Substitutions in a minibinder against UPF0235 protein Tagg_1097

The target is UPF0235 protein Tagg_1097, from Desulfurococcaceae.

Target sequence: MNPVLQKIVEILRKNIEESSKGVILQVRVKPGSEPEGFTIESDELVFRTSEPAERGRANASLIKYLSRELKIPVSKIDIVYGQREKLKKVLIMDEPADKIIEKLARVLNLF

Starting binder sequence: SMRELNDFKKEVKKLYIQTDALAKKSGGKKREKLEKTRDELLWIGAGVDLASMAASAKEAKALAKQYKALQ

Here is the predicted structure of the unmutated complex.
Amino acid sequence: MNPVLQKIVEILRKNIEESSKGVILQVRVKPGSEPEGFTIESDELVFRTSEPAERGRANASLIKYLSRELKIPVSKIDIVYGQREKLKKVLIMDEPADKIIEKLARVLNLF
Amino acid sequence: SMRELNDFKKEVKKLYIQTDALAKKSGGKKREKLEKTRDELLWIGAGVDLASMAASAKEAKALAKQYKALQ
Repeated sequence: MNPVLQKIVEILRKNIEESSKGVILQVRVKPGSEPEGFTIESDELVFRTSEPAERGRANASLIKYLSRELKIPVSKIDIVYGQREKLKKVLIMDEPADKIIEKLARVLNLF
Repeated sequence: SMRELNDFKKEVKKLYIQTDALAKKSGGKKREKLEKTRDELLWIGAGVDLASMAASAKEAKALAKQYKALQ
């Protein structure tokens, strides 16, 4: 296995929980920042967006990005904790953890 | 309550889906207004918590009126 990819997967496993409704992803959000997308920083999954924190705009940007990159409908993605905090928990409904880890690792490995 | 918050989020997502569908069937200025309404609905649903639910409900109600006016 590619050592870089293996390390990405290991870090993702630290930031993903299984639940009865799907998977819960822990994300640190940096609003008003570029470039848009995910990075791994200090074993955390970090999402940058040019959108501001106010009025749910950064939160919406995170949901849209996940929906587009993972090919999962917006209706299945919800921020369930940390609406006003930079450290958030995102529920992705009715998806297995291994599938989400695989898709996110590919996104992170390309950038 | 958490039940009321979850119900509110479901209603906002439902209106988001309806607004997006109508936008895709529309053109010109009507489409632009619908896309703005759709985007604001996503902002509301993504940002709402128990503390902001009353204010968010007022905003969502106004956006529902905009949607109905554009149908």

Every structure and effect described here comes from computational prediction, with nothing measured by experiment.

1. What does Tyr16→Val, in the binder's first helix, do to the starting design? It is predicted to destabilize the complex. Tyr16 rests against the target's Val74, whereas valine makes no lasting contact. Both side chains can offer a nonpolar surface, so the likely difference is reach: valine is too short to cover Val74. The starting sequence remains the working design.

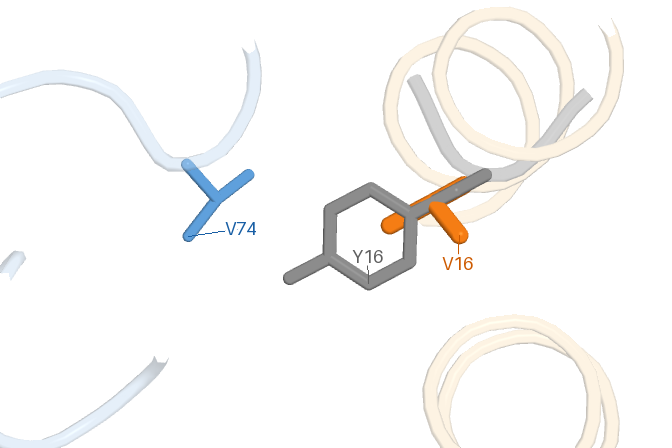
Tyr16→Val beside the target's Val74, with the old side chain in gray, the new one in orange and target residues in blue. These views use one predicted model apiece and draw its polar contacts as dashes; the text goes by what most predictions agree on, which may be fewer bonds.

2. How does Lys9→Arg, also in the first helix, fare? Predicted binding is reduced. Lys9 forms a salt bridge with the target's Asp78 and a hydrogen bond to the backbone of Ile79, while arginine only grazes Ile79 and Gln83. The binder's Lys13 takes over Asp78 but loses its bond to the target's Ile77 backbone, and the binder's Ile17 meets the target's Ser75. Arginine's broad, flat tip apparently fits this site less well than lysine's compact one. Lys9 stays.

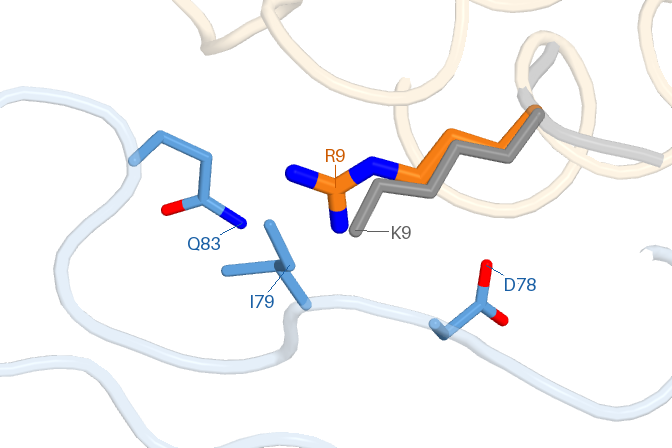
Lys9→Arg with the target's Asp78, Ile79 and Gln83.

3. What is the effect of Thr37→Val in the binder's second helix? The substitution is predicted to be advantageous. Neither residue touches the target consistently, so the contacts do not explain the gain. Valine has nearly the same shape as threonine, with a methyl in place of the hydroxyl, and might pack better within the binder. Val37 enters the working design.

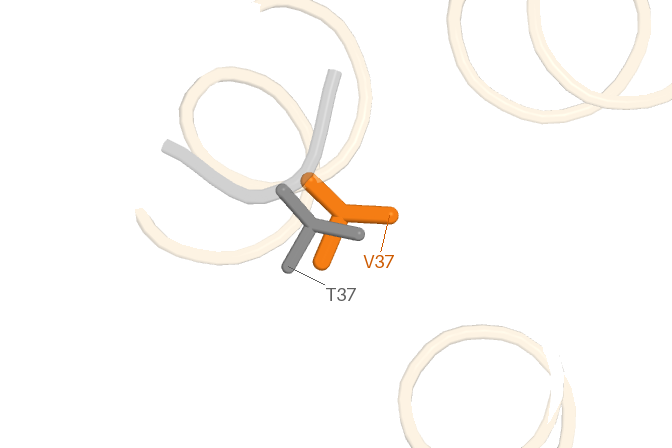
Thr37→Val, with no target residue near enough to be drawn.

4. What follows from Leu42→Phe in the second helix? This variant is predicted to bind much more weakly. Leu42 lies against Ala60 and Lys64 on a target helix, where a methyl group and the hydrocarbon stem of a lysine offer a nonpolar surface. With phenylalanine, no reliable binding arrangement emerges. The ring is hydrophobic too, which suggests that the site depends on leucine's size and shape. Leucine is retained.

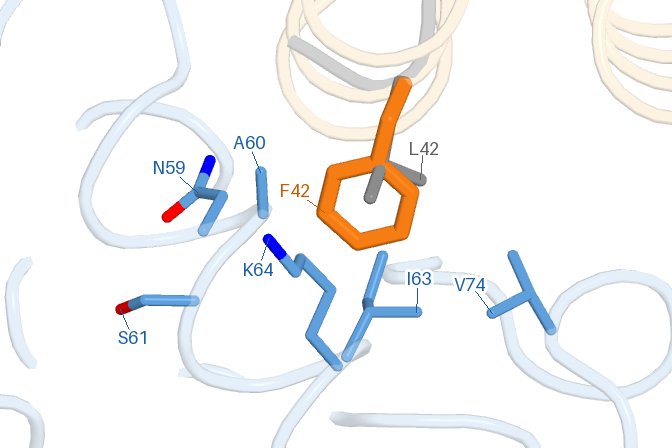
Leu42→Phe laid onto the earlier design's pose, near target residues including Ala60, Ile63 and Lys64.

5. And Leu42→Lys at the same position? It is predicted to destabilize the complex severely. Leucine's packing on the target's Ala60 and Lys64 gives way to a model too uncertain to read for contacts. Lysine lacks the branched nonpolar end and would bring a positive charge close to Lys64, either of which could account for the loss. The working design is unchanged.

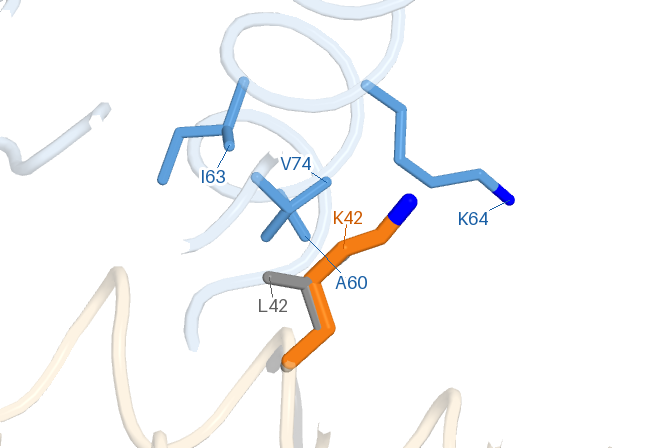
Leu42→Lys superimposed on the earlier design's pose, with the target's Ala60, Ile63, Lys64 and Val74.

6. What happens with Lys13→Ala + Leu42→Tyr, in the first and second helices? The pair is predicted to be highly damaging, and the binder cannot be placed with confidence. In the working design, Lys13 touches the target's Ser75 and hydrogen-bonds to the backbone of Ser75 and Ile77, which alanine's side chain cannot do. Tyrosine puts a ring where Leu42 meets the target's Ala60 and Lys64. Since phenylalanine alone was very harmful there, tyrosine may be enough to explain the result, leaving the cost of Ala13 unknown. Neither is kept.

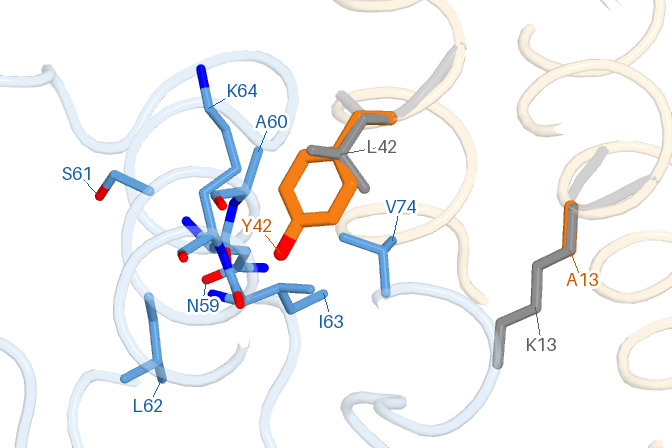
Leu42→Tyr, from the variant that also has Lys13→Ala, laid onto the earlier design's pose near the target's Ala60, Ile63 and Lys64.

7. How does the first helix respond to Lys13→Asn + Tyr16→Phe? Predicted binding is greatly reduced, and the modelled complex is unreliable. Asparagine is shorter than lysine and uncharged, so it may fail to reach the backbone of the target's Ser75 and Ile77. Phenylalanine preserves the ring that lay on the target's Val74 but lacks the hydroxyl. Their separate effects cannot be told apart, and both are discarded.

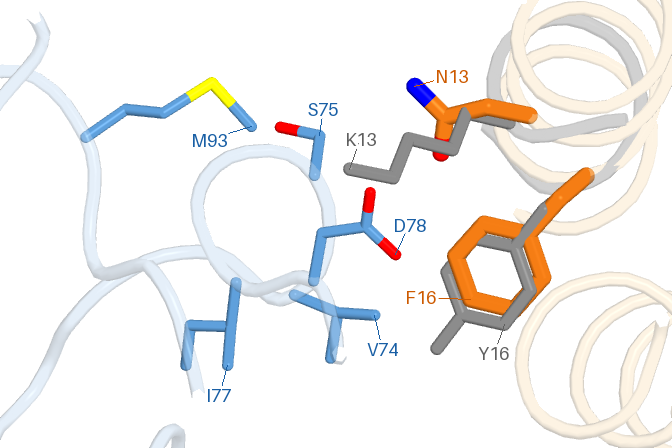
Lys13→Asn + Tyr16→Phe with the target's Val74, Ser75, Ile77 and Asp78.

8. What does Ala51→Lys do in the binder's third helix? It is predicted to stabilize the complex. Alanine and lysine each only brush the target's Arg84, so no new contact accounts for the improvement. Nor does charge pairing, since lysine and arginine are both positive. Lys51 joins Val37 in the working design.

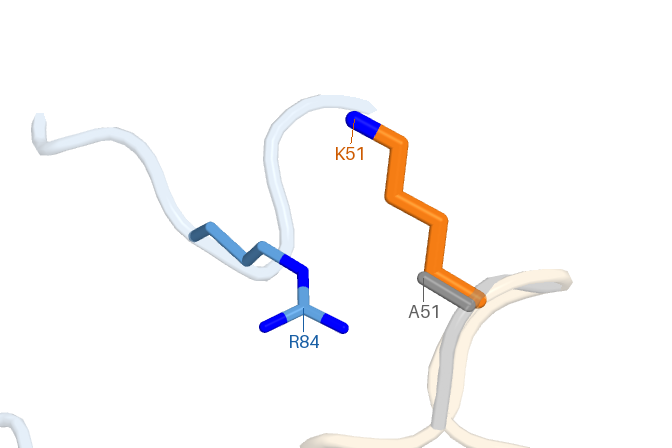
Ala51→Lys beside the target's Arg84.

9. What comes of changing that residue again, with Lys51→Met? The variant is predicted to bind more weakly. Methionine is long and flexible like lysine and makes the same marginal contact with the target's Arg84. Length alone therefore seems insufficient, and a charged end may suit this position at the rim of the interface, though the contacts do not show why. Lys51 stays.

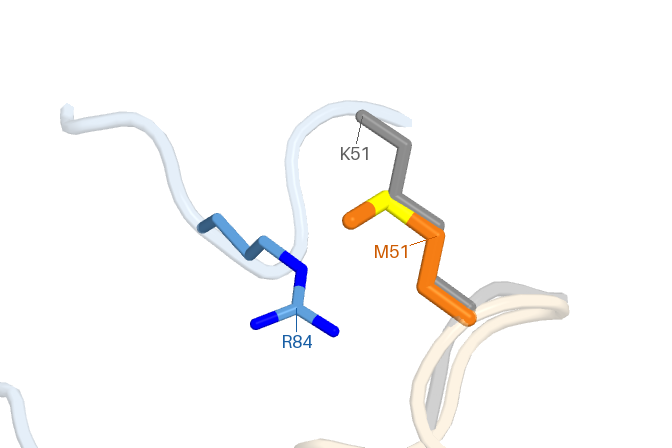
Lys51→Met beside the target's Arg84.

10. What is the result of Ala46→Ile in the binder's second helix? The substitution is predicted to be very damaging. Ala46 nestles against the target's Asn59 and Ala60, close enough for its backbone to hydrogen-bond to Asn59. With isoleucine, there is no dependable placement of the binder. A bulky side chain branching next to the backbone probably prevents such a close approach. Alanine is retained.

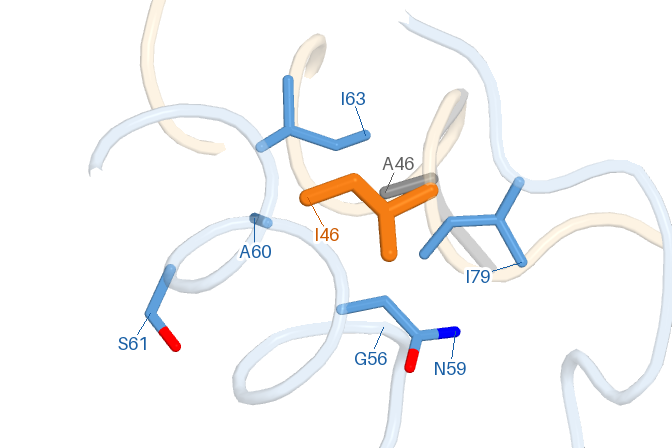
Ala46→Ile laid onto the earlier design's pose, among target residues including Gly56, Asn59, Ala60 and Ile63.

11. How does Ala46→Arg compare with the working design? Predicted binding is sharply reduced. The model again settles on no credible complex, so alanine's contacts with the target's Asn59 and Ala60 have no identifiable replacement. Arginine is flexible and can donate hydrogen bonds, but it needs far more room than a methyl group, and this site appears to have little. The variant is set aside.

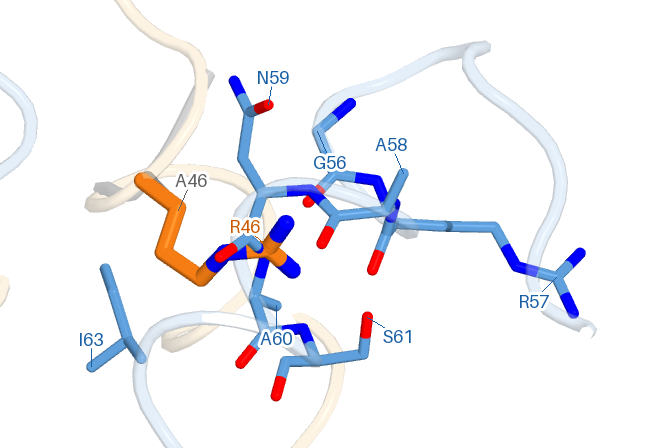
Ala46→Arg superimposed on the earlier design's pose, near the target's Gly56, Arg57, Asn59 and Ala60.

12. What about Ala46→Met? It is predicted to destabilize the complex greatly, with the binder's position once more uncertain. Methionine is uncharged and unbranched, so neither charge nor branching can be the common problem at this position. Size is the simplest explanation, as the space beside the target's Asn59 and Ala60 seems made for a small residue. The working design keeps Ala46.

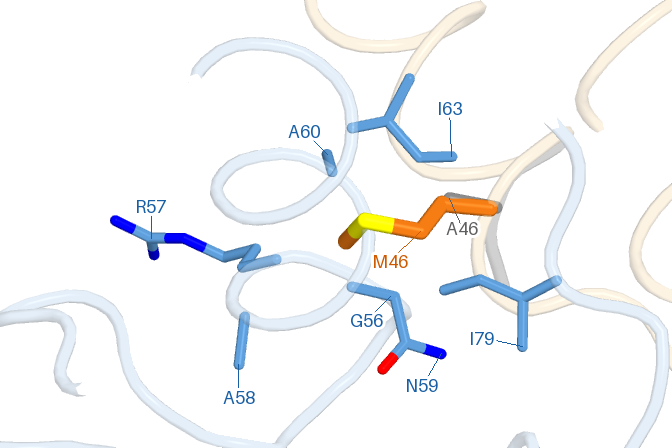
Ala46→Met laid onto the earlier design's pose, with target residues including Asn59, Ala60, Ile63 and Ile79.

13. What does Asp49→Met do in the loop between the binder's second and third helices? This variant is predicted to bind far more weakly. Asp49 forms a salt bridge with the target's Arg84, and the methionine variant yields no trustworthy arrangement. A neutral side chain cannot pair with arginine's charge, which is the likely cause, although aspartate may also help shape the binder's loop. Asp49 stays.

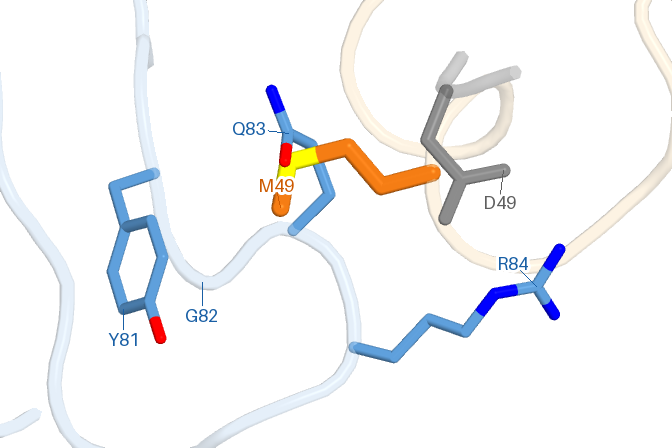
Asp49→Met set onto the earlier design's pose, beside the target's Tyr81, Gly82, Gln83 and Arg84.

14. What is the effect of Trp43→Gln + Gly45→Ile, both in the second helix? Predicted binding is improved. Trp43 lies against the target's Arg57, and glutamine keeps that contact while adding Gly56, perhaps because a slimmer side chain fits closer to the target's backbone. Position 45 only skims the target's Asp78 before and after, though replacing flexible glycine could steady the binder's helix. Neither substitution can be credited alone, and both enter the working design.

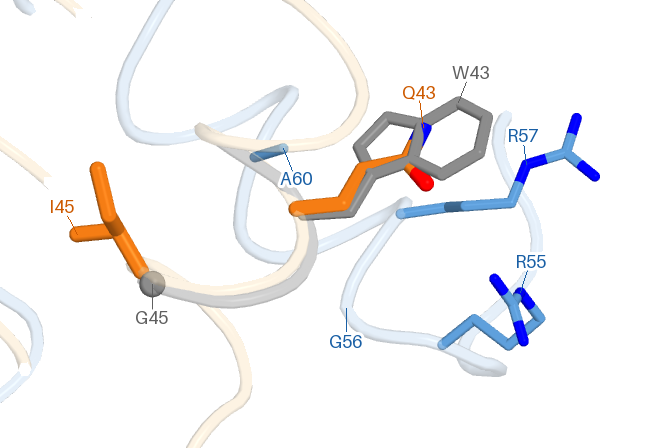
Trp43→Gln + Gly45→Ile with the target's Arg55, Gly56, Arg57 and Ala60.

15. How does Leu42→Arg fare in this updated second helix? It is predicted to be severely damaging. Arginine still touches the target's Ala60, but leucine's packing on Lys64 is replaced by two positive charges lying close together. The binder's Gln43 also loses contact with the target's Gly56. Repulsion plausibly contributes, yet the losses with uncharged rings suggest a broader need for a compact, aliphatic side chain. Leu42 is retained.

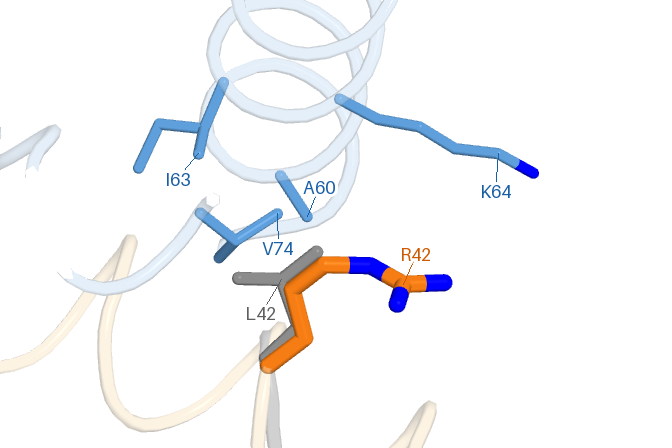
Leu42→Arg with the target's Ala60, Ile63, Lys64 and Val74.

16. What follows from Ala46→Tyr in the same helix? The variant is predicted to bind much more weakly. Tyrosine keeps alanine's backbone bond and packing with the target's Asn59, gives up Ala60, reaches Ile63 and Ile79, and hydrogen-bonds to the backbone of Ile77. Elsewhere, the binder's Lys9 trades its salt bridge with Asp78 for a hydrogen bond to Gln83, and its Gln43 and Lys51 lose their packing on Gly56 and Arg84, respectively. The binder's Asp39 meets the target's Lys64, but the positive Arg38 comes close too. The ring seems to gain its contacts by displacing the rest of the binder, so Ala46 stays.

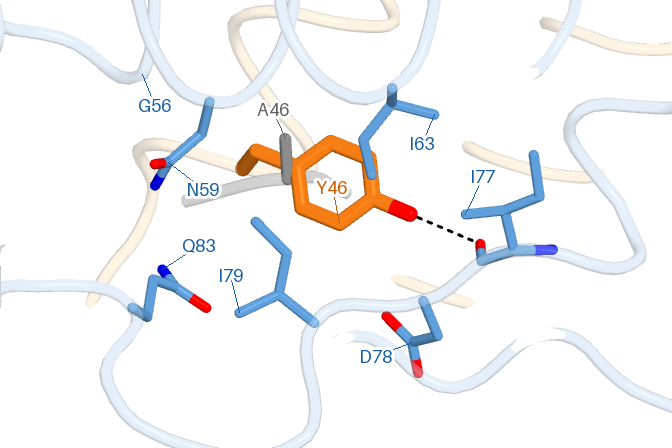
Ala46→Tyr among target residues including Asn59, Ile63, Ile77 and Ile79.

17. What happens with Lys9→Met + Lys51→Asp, in the first and third helices? Together they are predicted to destabilize the complex markedly. Met9 has only a glancing contact with the target's Asp78, losing lysine's salt bridge and its bond to the Ile79 backbone. Lys51 lies against the target's Arg84 in the current working design, whereas Asp51 hardly reaches it despite the complementary charge. The binder's Lys13 picks up Asp78 and its Leu42 gains the target's Ile63, evidently without making up the loss. The harm cannot be divided between the substitutions, and neither is kept.

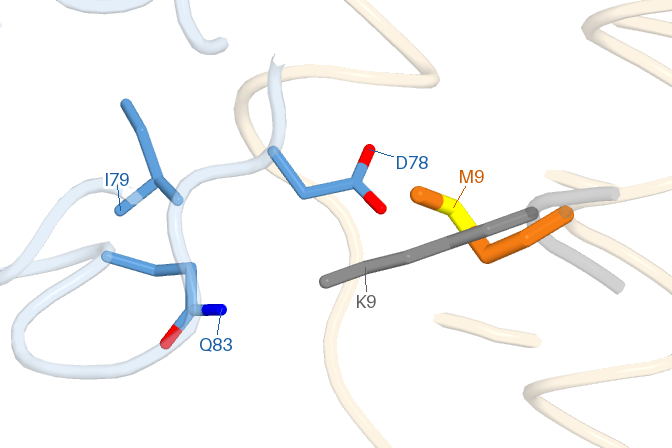
Lys9→Met with the target's Asp78, Ile79 and Gln83.

18. What do Lys13→Arg + Gln43→Asn do in the first and second helices? The pair is predicted to be tolerated, with binding essentially unchanged. Lys13 hydrogen-bonds to the backbone of the target's Ser75, while arginine packs against Ser75, bonds to the Ile77 backbone and forms a salt bridge with Asp78. The shorter Asn43 holds the target's Arg57 but loses Gly56, and the binder's Leu42 adds contacts with the target's Ile63 and Val74. Gains and losses may cancel, or both substitutions may be nearly neutral. The working design stays as it is.

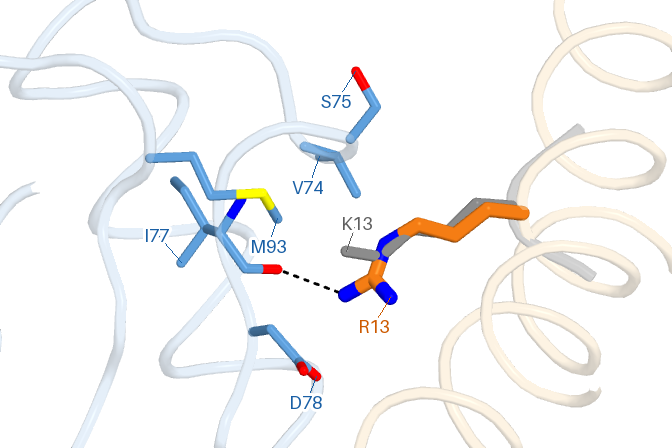
Lys13→Arg with the target's Val74, Ser75, Ile77 and Asp78.

The best design is the one reached in variant 14, carrying Thr37→Val + Trp43→Gln + Gly45→Ile + Ala51→Lys. It is predicted to bind much more tightly than the starting design, and its interface is modelled with confidence.

Final binder sequence: SMRELNDFKKEVKKLYIQTDALAKKSGGKKREKLEKVRDELLQIIAGVDLKSMAASAKEAKALAKQYKALQ

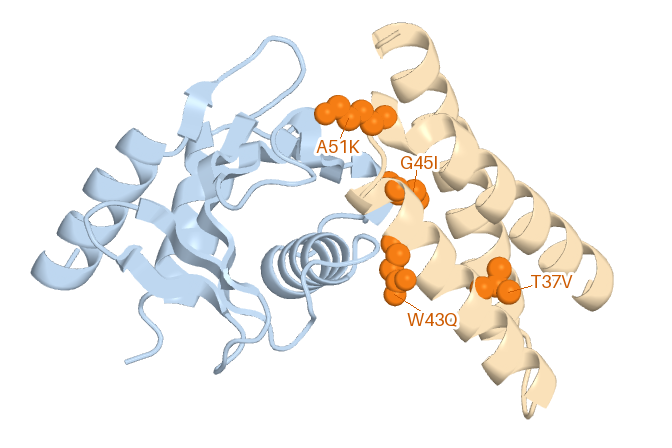
The whole final complex, with the target in pale blue, the binder in pale orange and the side chains that differ from the start as orange spheres.

Against this target, the predictions favor a close fit to the helix bearing Asn59, Ala60 and Lys64. That calls for a small alanine at binder position 46 and a compact, nonpolar leucine at 42. Larger residues at 46, and rings or positive charges at 42, are best avoided.

Along the target's stretch from Val74 to Ile79, the predictions favor lysine at binder position 9 for Asp78 and the Ile79 backbone, where even arginine does less well. Position 13 appears to suit a long, positive hydrogen-bond donor, and position 16 a residue with tyrosine's reach toward Val74. At the target's Arg84, they favor a negative aspartate at binder position 49, with lysine at 51 preferred to alanine or methionine. The binder's Glu59 also pairs with the target's Arg55 in the final model, though no variant tests it.

Glutamine at binder position 43, lying against the target's Gly56 and Arg57, is favored in combination with isoleucine at 45, and valine is favored at 37 without any steady target contact. Extra bulk at 46 is predicted to cost more than its new contacts return, so the modelled preference is for preserving the close packing and charge pairs while refining the positions around them.